Q: The target is an Rsd/AlgQ family anti-sigma factor from Halomonadaceae, and the binder is a 70-residue minibinder.

Target sequence: MDKAAYHKRWDQLEQMQREYSNLPESGVENLEALHKMLVNTFREFVVACYCDHWRDAYRGAAFPLDSDREVLIARAIKAHHWTPGIATSLSSYDLALSLIDELATFTLTEMAVHVSYMNLQALPKADYQALIQPHE

Starting binder: MSERMEKVQAIYRRAKASGIDFEEFAQAIRVGLEALAEREGSDPELDQAIDNASDEPLRERYAASLEALQ

Modelled complex:
């Protein structure tokens, strides 16, 4: 995936986080709310990259894994030995939470790291370094 | 105002949240403009915005941002 594609993915996730938080799209934003939104966007970006990795790793499987949710379900079943019924009953957020040990140190591609640094500049330097470094 | 220039203005608005250090403010703007060029490609408007993101114009904007916080 090239830089433009990663930036577009980031913009989509950021817009979803902004809508989820009810942040105004215009005017002066609350600094604390903006920082929280950016942290949440980065976390969702890591999940998206994780799903892209495993979708590619599972290429040629008998079952298509077309959505990120389907990838998360497959990973959660394997990690926890759950029945499919249990995994499919969980939200995508809860599925990702069940995989937190894998996600916390998931290695991003160099290009995904670059895009993350570029889009987190509104955070203090120490904060965005602490977010990104576990995934380098 | 063009769509591209609206995005440039959004970069400036976001940079006000980066902190009170001029170097962090300036880096947020310059990096934001470069990211826009990487995402959408450059054009004469964006090239001009990048050229205008030099130290002297940015120090004036930075000073205005500090006054707005008081």
């Amino acid at each position: 995936m090239d830089k433009a594609a990663y930036h577009k993915r980031w913009d989509q996730l950021e817009q979803m986080q902004r809508e989820y938080s009810n942040l105004p799209e215009s005017g002066v934003e609350n600094l604390e709310a903006l920082h929280k939104m950016l942290v949440n966007t980065f976390r969702e970006f890591v999940v998206a990259c994780y799903c892209d990795h495993w979708r590619d790793a599972y290429r040629g499987a008998a079952f298509p894994l077309d959505s990120d949710r389907e990838v998360l379900i497959a990973r959660a079943i394997k990690a926890h030995h759950w029945t499919p019924g249990i995994a499919t009953s969980l939200s995508s957020y809860d599925l990702a939470l069940s995989l937190i040990d894998e996600l916390a140190t998931f290695t991003l591609t160099e290009m995904a790291v670059h895009v993350s640094y570029m889009n987190l500049q509104a955070l203090p330097k120490a904060d965005y370094q602490a977010l990104i470094q576990p995934h380098e | 105002m063009s769509e591209r220039m609206e995005k440039v203005q959004a970069i400036y608005r976001r940079a006000k949240a980066s902190g009170i250090d001029f170097e962090e403010f300036a880096q947020a703007i310059r990096v934001g403009l470069e990211a826009l060029a990487e995402r959408e490609g450059s054009d004469p408007e964006l090239d001009q915005a990048i050229d205008n993101a030099s130290d002297e114009p940015l120090r004036e904007r930075y000073a205005a941002s500090l006054e707005a916080l008081q």

How does the starting design sit on the target?

A: The structures here are all computer models, so every effect on binding is a prediction, not a measurement. The binder leans mainly on its second helix, where A28, V31 and A35 cover the target's M118 and Q121, while E38 and R39 form salt bridges with the target's K3 and D11. From the first helix, R14 and S18 rest against target A122, and R14 also pairs with target E14.

Q: What happens with A to W at position 17, in the first helix?

A: The alanine only grazes target L31 and L34. The mutation gives a predicted loss, so the starting design remains the parent sequence. No reliable placement emerges for this candidate, perhaps because the large indole ring is hard to accommodate there.

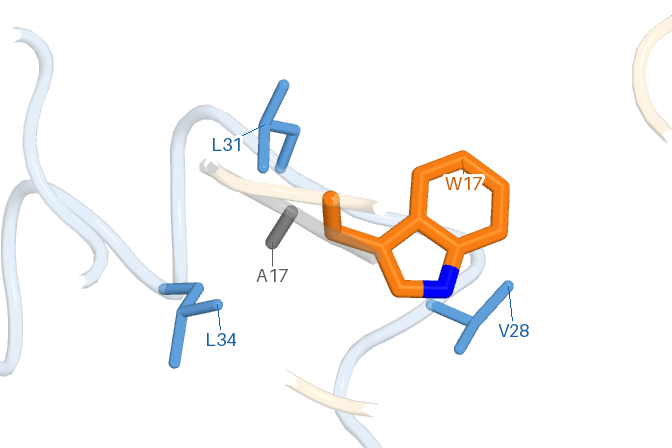
A to W at position 17, with the old side chain in gray, the new one in orange, and target V28, L31 and L34 in blue. In every panel, a dashed line is a polar contact in that particular model; only those that persist from model to model count as bonds in the text.

Q: How about Q to L at position 27 with R to N at position 39?

A: Both lie in the second helix, where Q27 brushes target Q121 and R39 meets target H7 and D11. The predicted loss is large, and the binder's placement becomes uncertain. Asparagine cannot keep the salt bridge to D11, which may matter, though either mutation could be responsible.

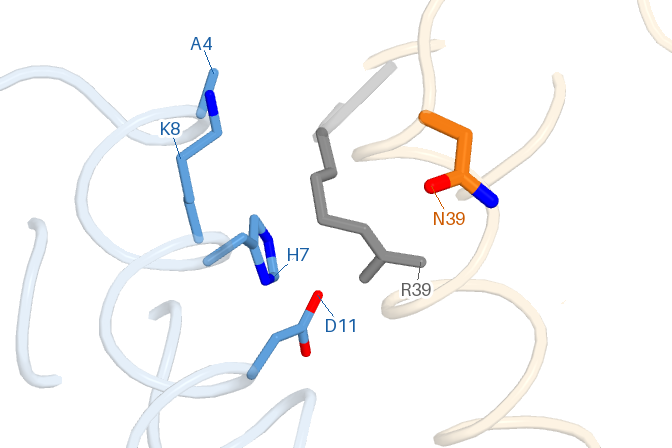
R to N at position 39, with target H7, K8 and D11.

Q: And I to L at position 20?

A: This isoleucine, in the loop after the first helix, has no lasting contact with the target. Leucine brings a large predicted gain, and the candidate becomes the parent sequence. L20 now nestles against target A122. The two side chains are the same size, so moving the branch away from the backbone probably gives a better nonpolar fit.

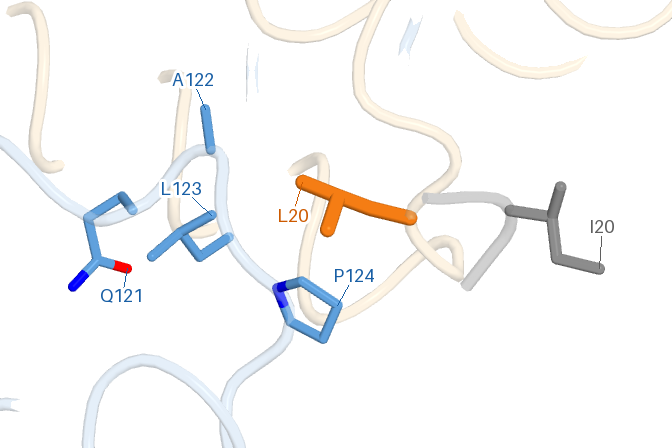
I to L at position 20, with target Q121, A122, L123 and P124.

Q: What about L to V at position 20 plus E to Y at position 38?

A: L20 touches target A122, while E38 pairs with target K3, hydrogen-bonds to H7 and H114, and lies against M118. A large predicted loss follows, with no dependable binding arrangement. Valine may fall short of A122, and tyrosine lacks the charge that suits K3, but their effects cannot be separated.

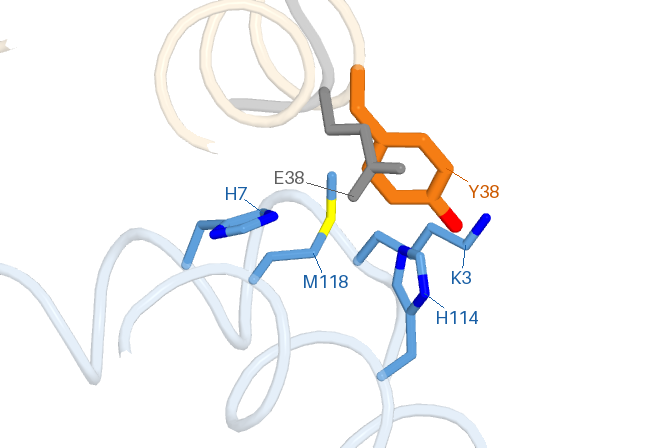
E to Y at position 38, with target K3, H7, H114 and M118.

Q: How does S to A at position 18 fare with V to S at position 31?

A: S18 sits against target A122, and V31 against target M118 and Q121. Together the mutations produce a large predicted loss and leave the complex poorly defined. A small polar serine may cover the methionine less well than valine does, although this pair alone cannot show which mutation is at fault.

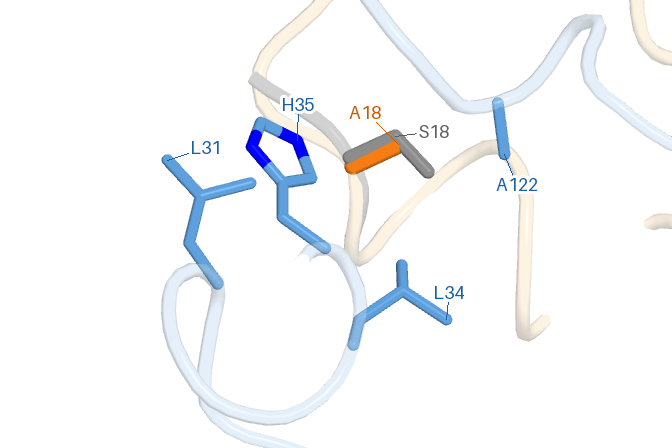
S to A at position 18, with target L31, L34, H35 and A122.

Q: What comes of A to L at position 35 with E to Y at position 38?

A: Both old residues touch target M118, and E38 also engages target K3, H7 and H114. This candidate shows a large predicted loss and has no convincing position on the target. Leucine might crowd M118, while tyrosine would give up the salt bridge. Both candidates with Y38 lose, but each carries another mutation.

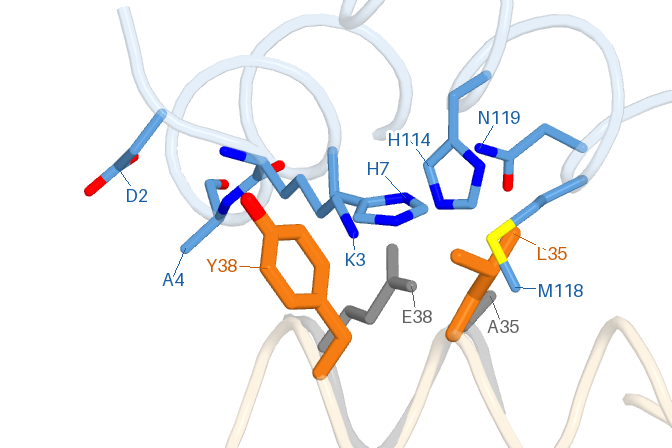
A to L at position 35 and E to Y at position 38, with target K3, H7, H114 and M118.

Q: And S to E at position 18?

A: The serine rests on target A122, and this replacement causes a large predicted loss. E18 makes no consistent target contact, and a new hydrogen bond from binder R39 to target N119 does not compensate. A longer, charged side chain probably suits this largely nonpolar patch poorly.

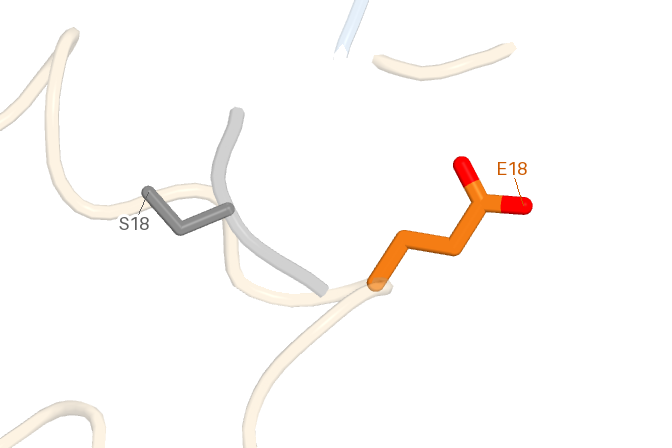
S to E at position 18, with no target residue near enough to be drawn.

Q: What about A to N at position 10 and D to E at position 51?

A: Neither A10, in the first helix, nor D51, in the third, holds a contact with the target. The result is a predicted gain, and both mutations join L20 in the parent sequence. N10 only skims target S26 and E51 stays out of contact, so the contacts do not explain the improvement.

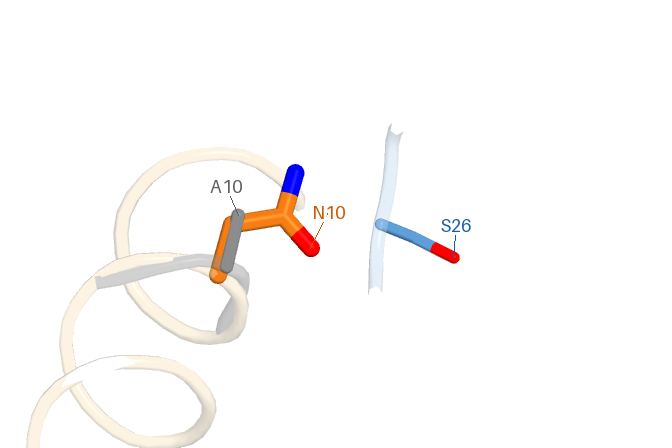
A to N at position 10, with target S26.

Q: Suppose the mutations are R to Y at position 14 and V to K at position 31?

A: R14 pairs with target E14 and touches A122, though it lies near the target's similarly charged R18. V31 covers target M118 and Q121. There is a large predicted loss, without a trustworthy placement. Removing a salt bridge and putting a charge against methionine are both plausible causes.

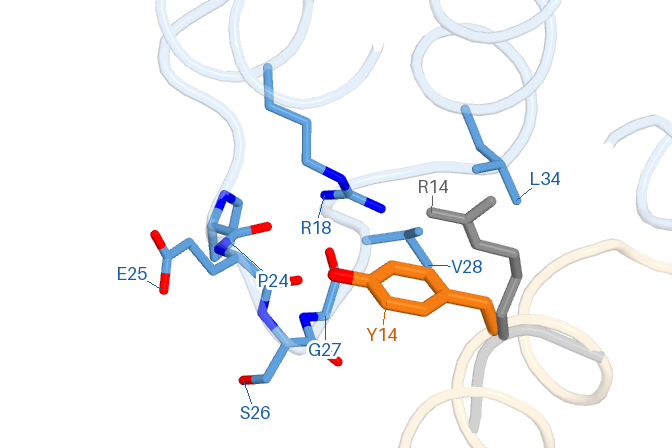
R to Y at position 14, with target R18, S26, V28 and L34.

Q: And R to Q at position 14 with V to Y at position 31?

A: Again R14 starts out paired with target E14, and V31 against target M118 and Q121. The predicted loss is large here too, and the binding geometry is unclear. Glutamine would ease repulsion from target R18 but forfeit the salt bridge, and tyrosine may be too bulky for the valine's place.

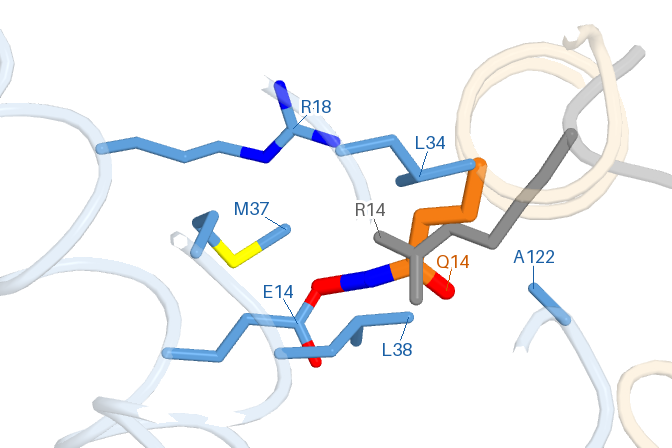
R to Q at position 14, with target E14, R18, L34 and A122.

Q: What do Q to R at position 27 and E to Q at position 34 do?

A: In the current parent sequence, Q27 hydrogen-bonds to target Y117, Q121 and Y128, while E34, further along the second helix, just reaches target M118. The pair gives a large predicted loss. R27 still touches Q121 but keeps only the bond to Y128, and Q34 settles against M118. The thinner hydrogen-bond network is a likely cause, though neither mutation is isolated.

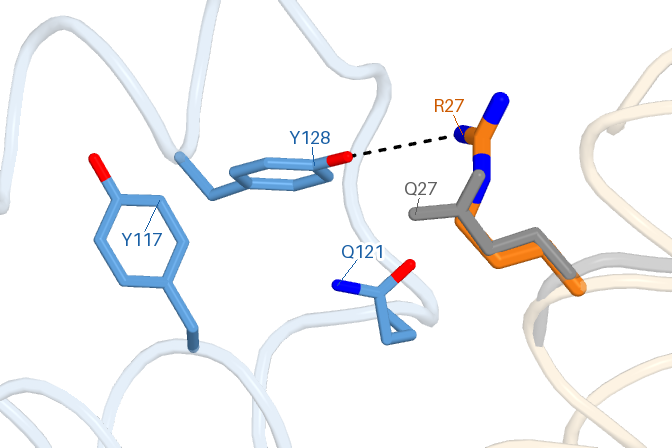
Q to R at position 27, with target Y117, Q121 and Y128.

Q: What if Q to R at position 27 comes with R to E at position 39?

A: Q27 bonds to target Y117, Q121 and Y128, and R39 lies on target H7 while pairing with D11. The outcome is a large predicted loss, with no well-defined complex. Glutamate would face D11 with a like charge, so repulsion may add to any disruption at position 27.

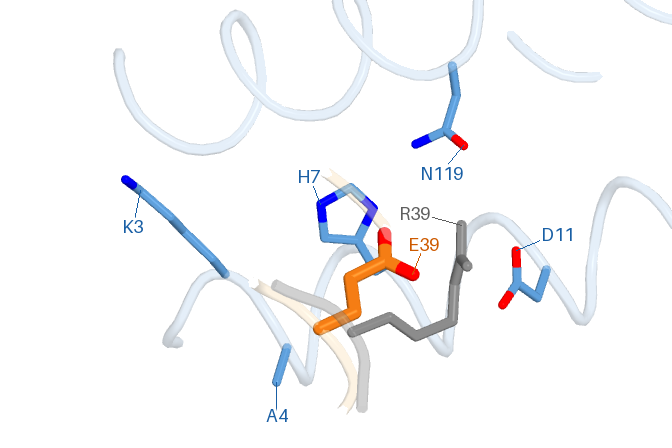
R to E at position 39, with target H7, D11 and N119.

Q: How about S to A at position 18 with A to Q at position 49?

A: S18 touches target A122, whereas A49, in the third helix, has no regular target partner. This candidate earns a predicted gain, and both mutations enter the parent sequence. A18 keeps the A122 contact and adds a backbone hydrogen bond to target H35, while Q49 remains off the interface. That suggests alanine helps, without ruling out Q49, and makes V to S at position 31 the likelier cause of the earlier loss involving A18.

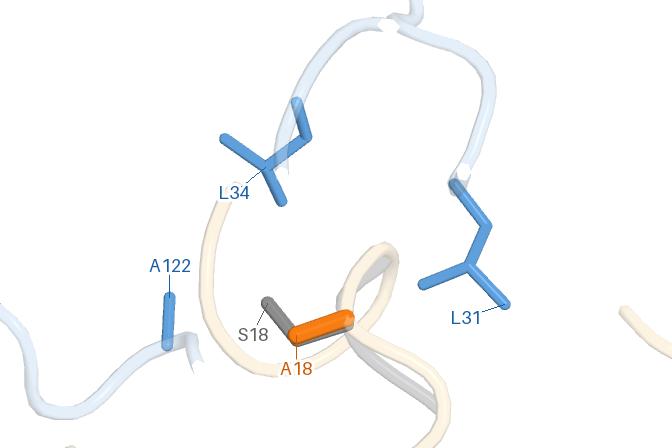
S to A at position 18, with target L31, L34 and A122.

Q: And Q to Y at position 27 with A to L at position 35?

A: Q27 holds its hydrogen bonds to target Y117, Q121 and Y128, and A35 lies against target M118. Changing both leads to a large predicted loss. The binder is modelled in a different position, with Y27 bonding to target Y58 and the A74 backbone and touching K78, and L35 against target E70 and I73. The bigger side chains may no longer fit the original site.

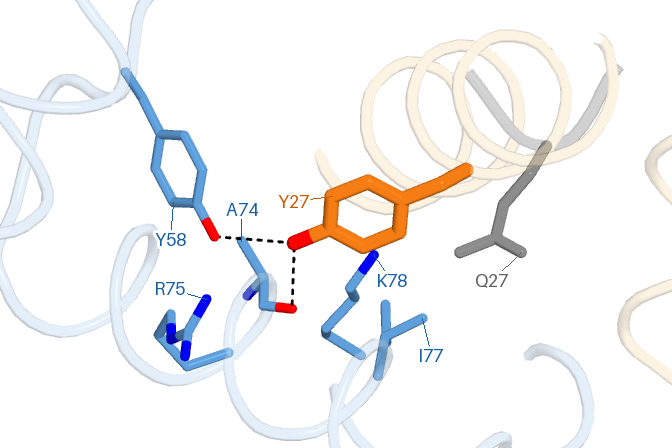
Q to Y at position 27, with target Y58, A74 and K78.

Q: What does V to E at position 31 do by itself?

A: The valine lies across target M118 and Q121. This single mutation yields a large predicted loss, and the binder cannot be placed reliably. Burying a carboxylate beside methionine is probably costly. A need for a compact nonpolar residue here would also fit the candidates carrying serine, lysine and tyrosine.

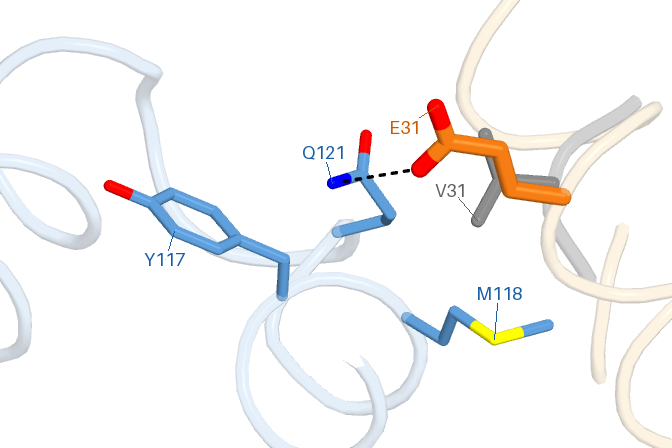
V to E at position 31, with target Y117, M118 and Q121.

Q: What about E to D at position 38 with R to Y at position 39?

A: E38 engages target K3, H7, H114 and M118, and R39 meets target H7, D11 and N119. A large predicted loss results, with the arrangement left in doubt. Aspartate keeps the charge but may be too short to reach the same partners, and tyrosine cannot form a salt bridge with D11.

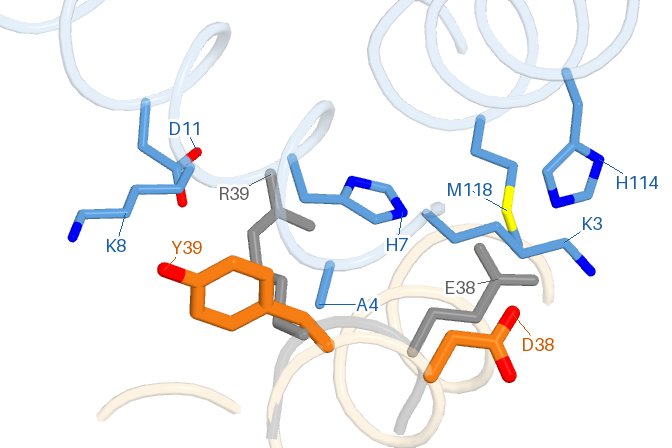
E to D at position 38 and R to Y at position 39, with target K3, H7, D11 and H114.

Q: And A to Y at position 18 with G to W at position 19?

A: A18 touches target A122 and has its backbone bond to H35, while G19, in the loop, lightly brushes target L31. The candidate suffers a large predicted loss and lacks a credible placement. Two aromatic side chains may overcrowd this corner, or the loop may need glycine's flexibility.

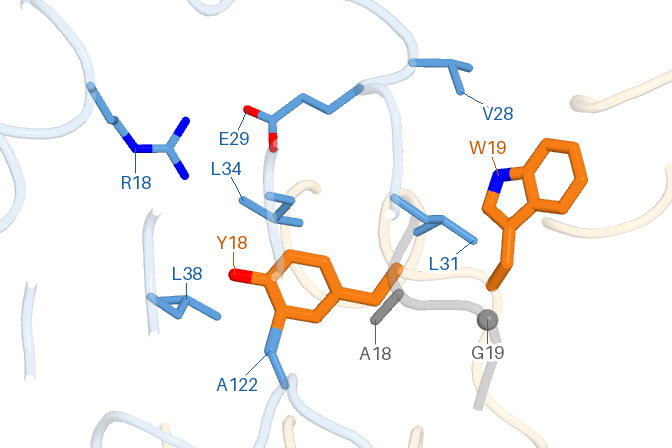
A to Y at position 18 and G to W at position 19, with target L31, L34, L38 and A122.

Q: Which candidate comes out best overall?

A: It is the one with A to N at position 10, S to A at position 18, I to L at position 20, A to Q at position 49 and D to E at position 51. It shows a large predicted gain over the start, and its interface is modelled with confidence.

Its sequence: MSERMEKVQNIYRRAKAAGLDFEEFAQAIRVGLEALAEREGSDPELDQQIENASDEPLRERYAASLEALQ

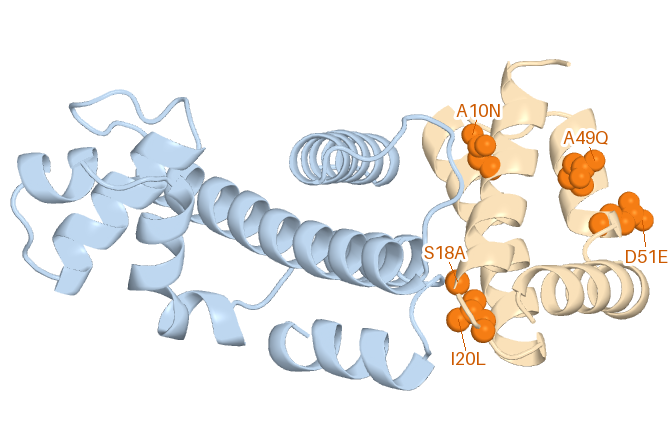
The whole final complex, with the target in pale blue, the binder in pale orange, and side chains that differ from the start as orange spheres.

Q: So what does this target want from a binder?

A: The predictions favor compact nonpolar residues at the center: A28, V31 and A35 over the target's M118 and Q121, and A18 and L20 against its A122. Leucine at 20 is the only gain traced to a single mutation.

Around that center, they favor polar side chains with matching reach and charge. Binder Q27 bonds to target Y117, Q121 and Y128, binder E38 to target K3, H7 and H114, and binder R14 and R39 pair with target E14 and D11. Support for these comes from paired mutations, so their individual importance is less certain. Binder E24 also bonds to the backbone of target K125, though no candidate varies it.

The predictions argue against glutamate at 18 or 31 and tryptophan at 17. Less directly, they also discourage bulky residues at 18, 19, 31 and 35, and replacements that give up the salt bridges or the hydrogen bonds of Q27.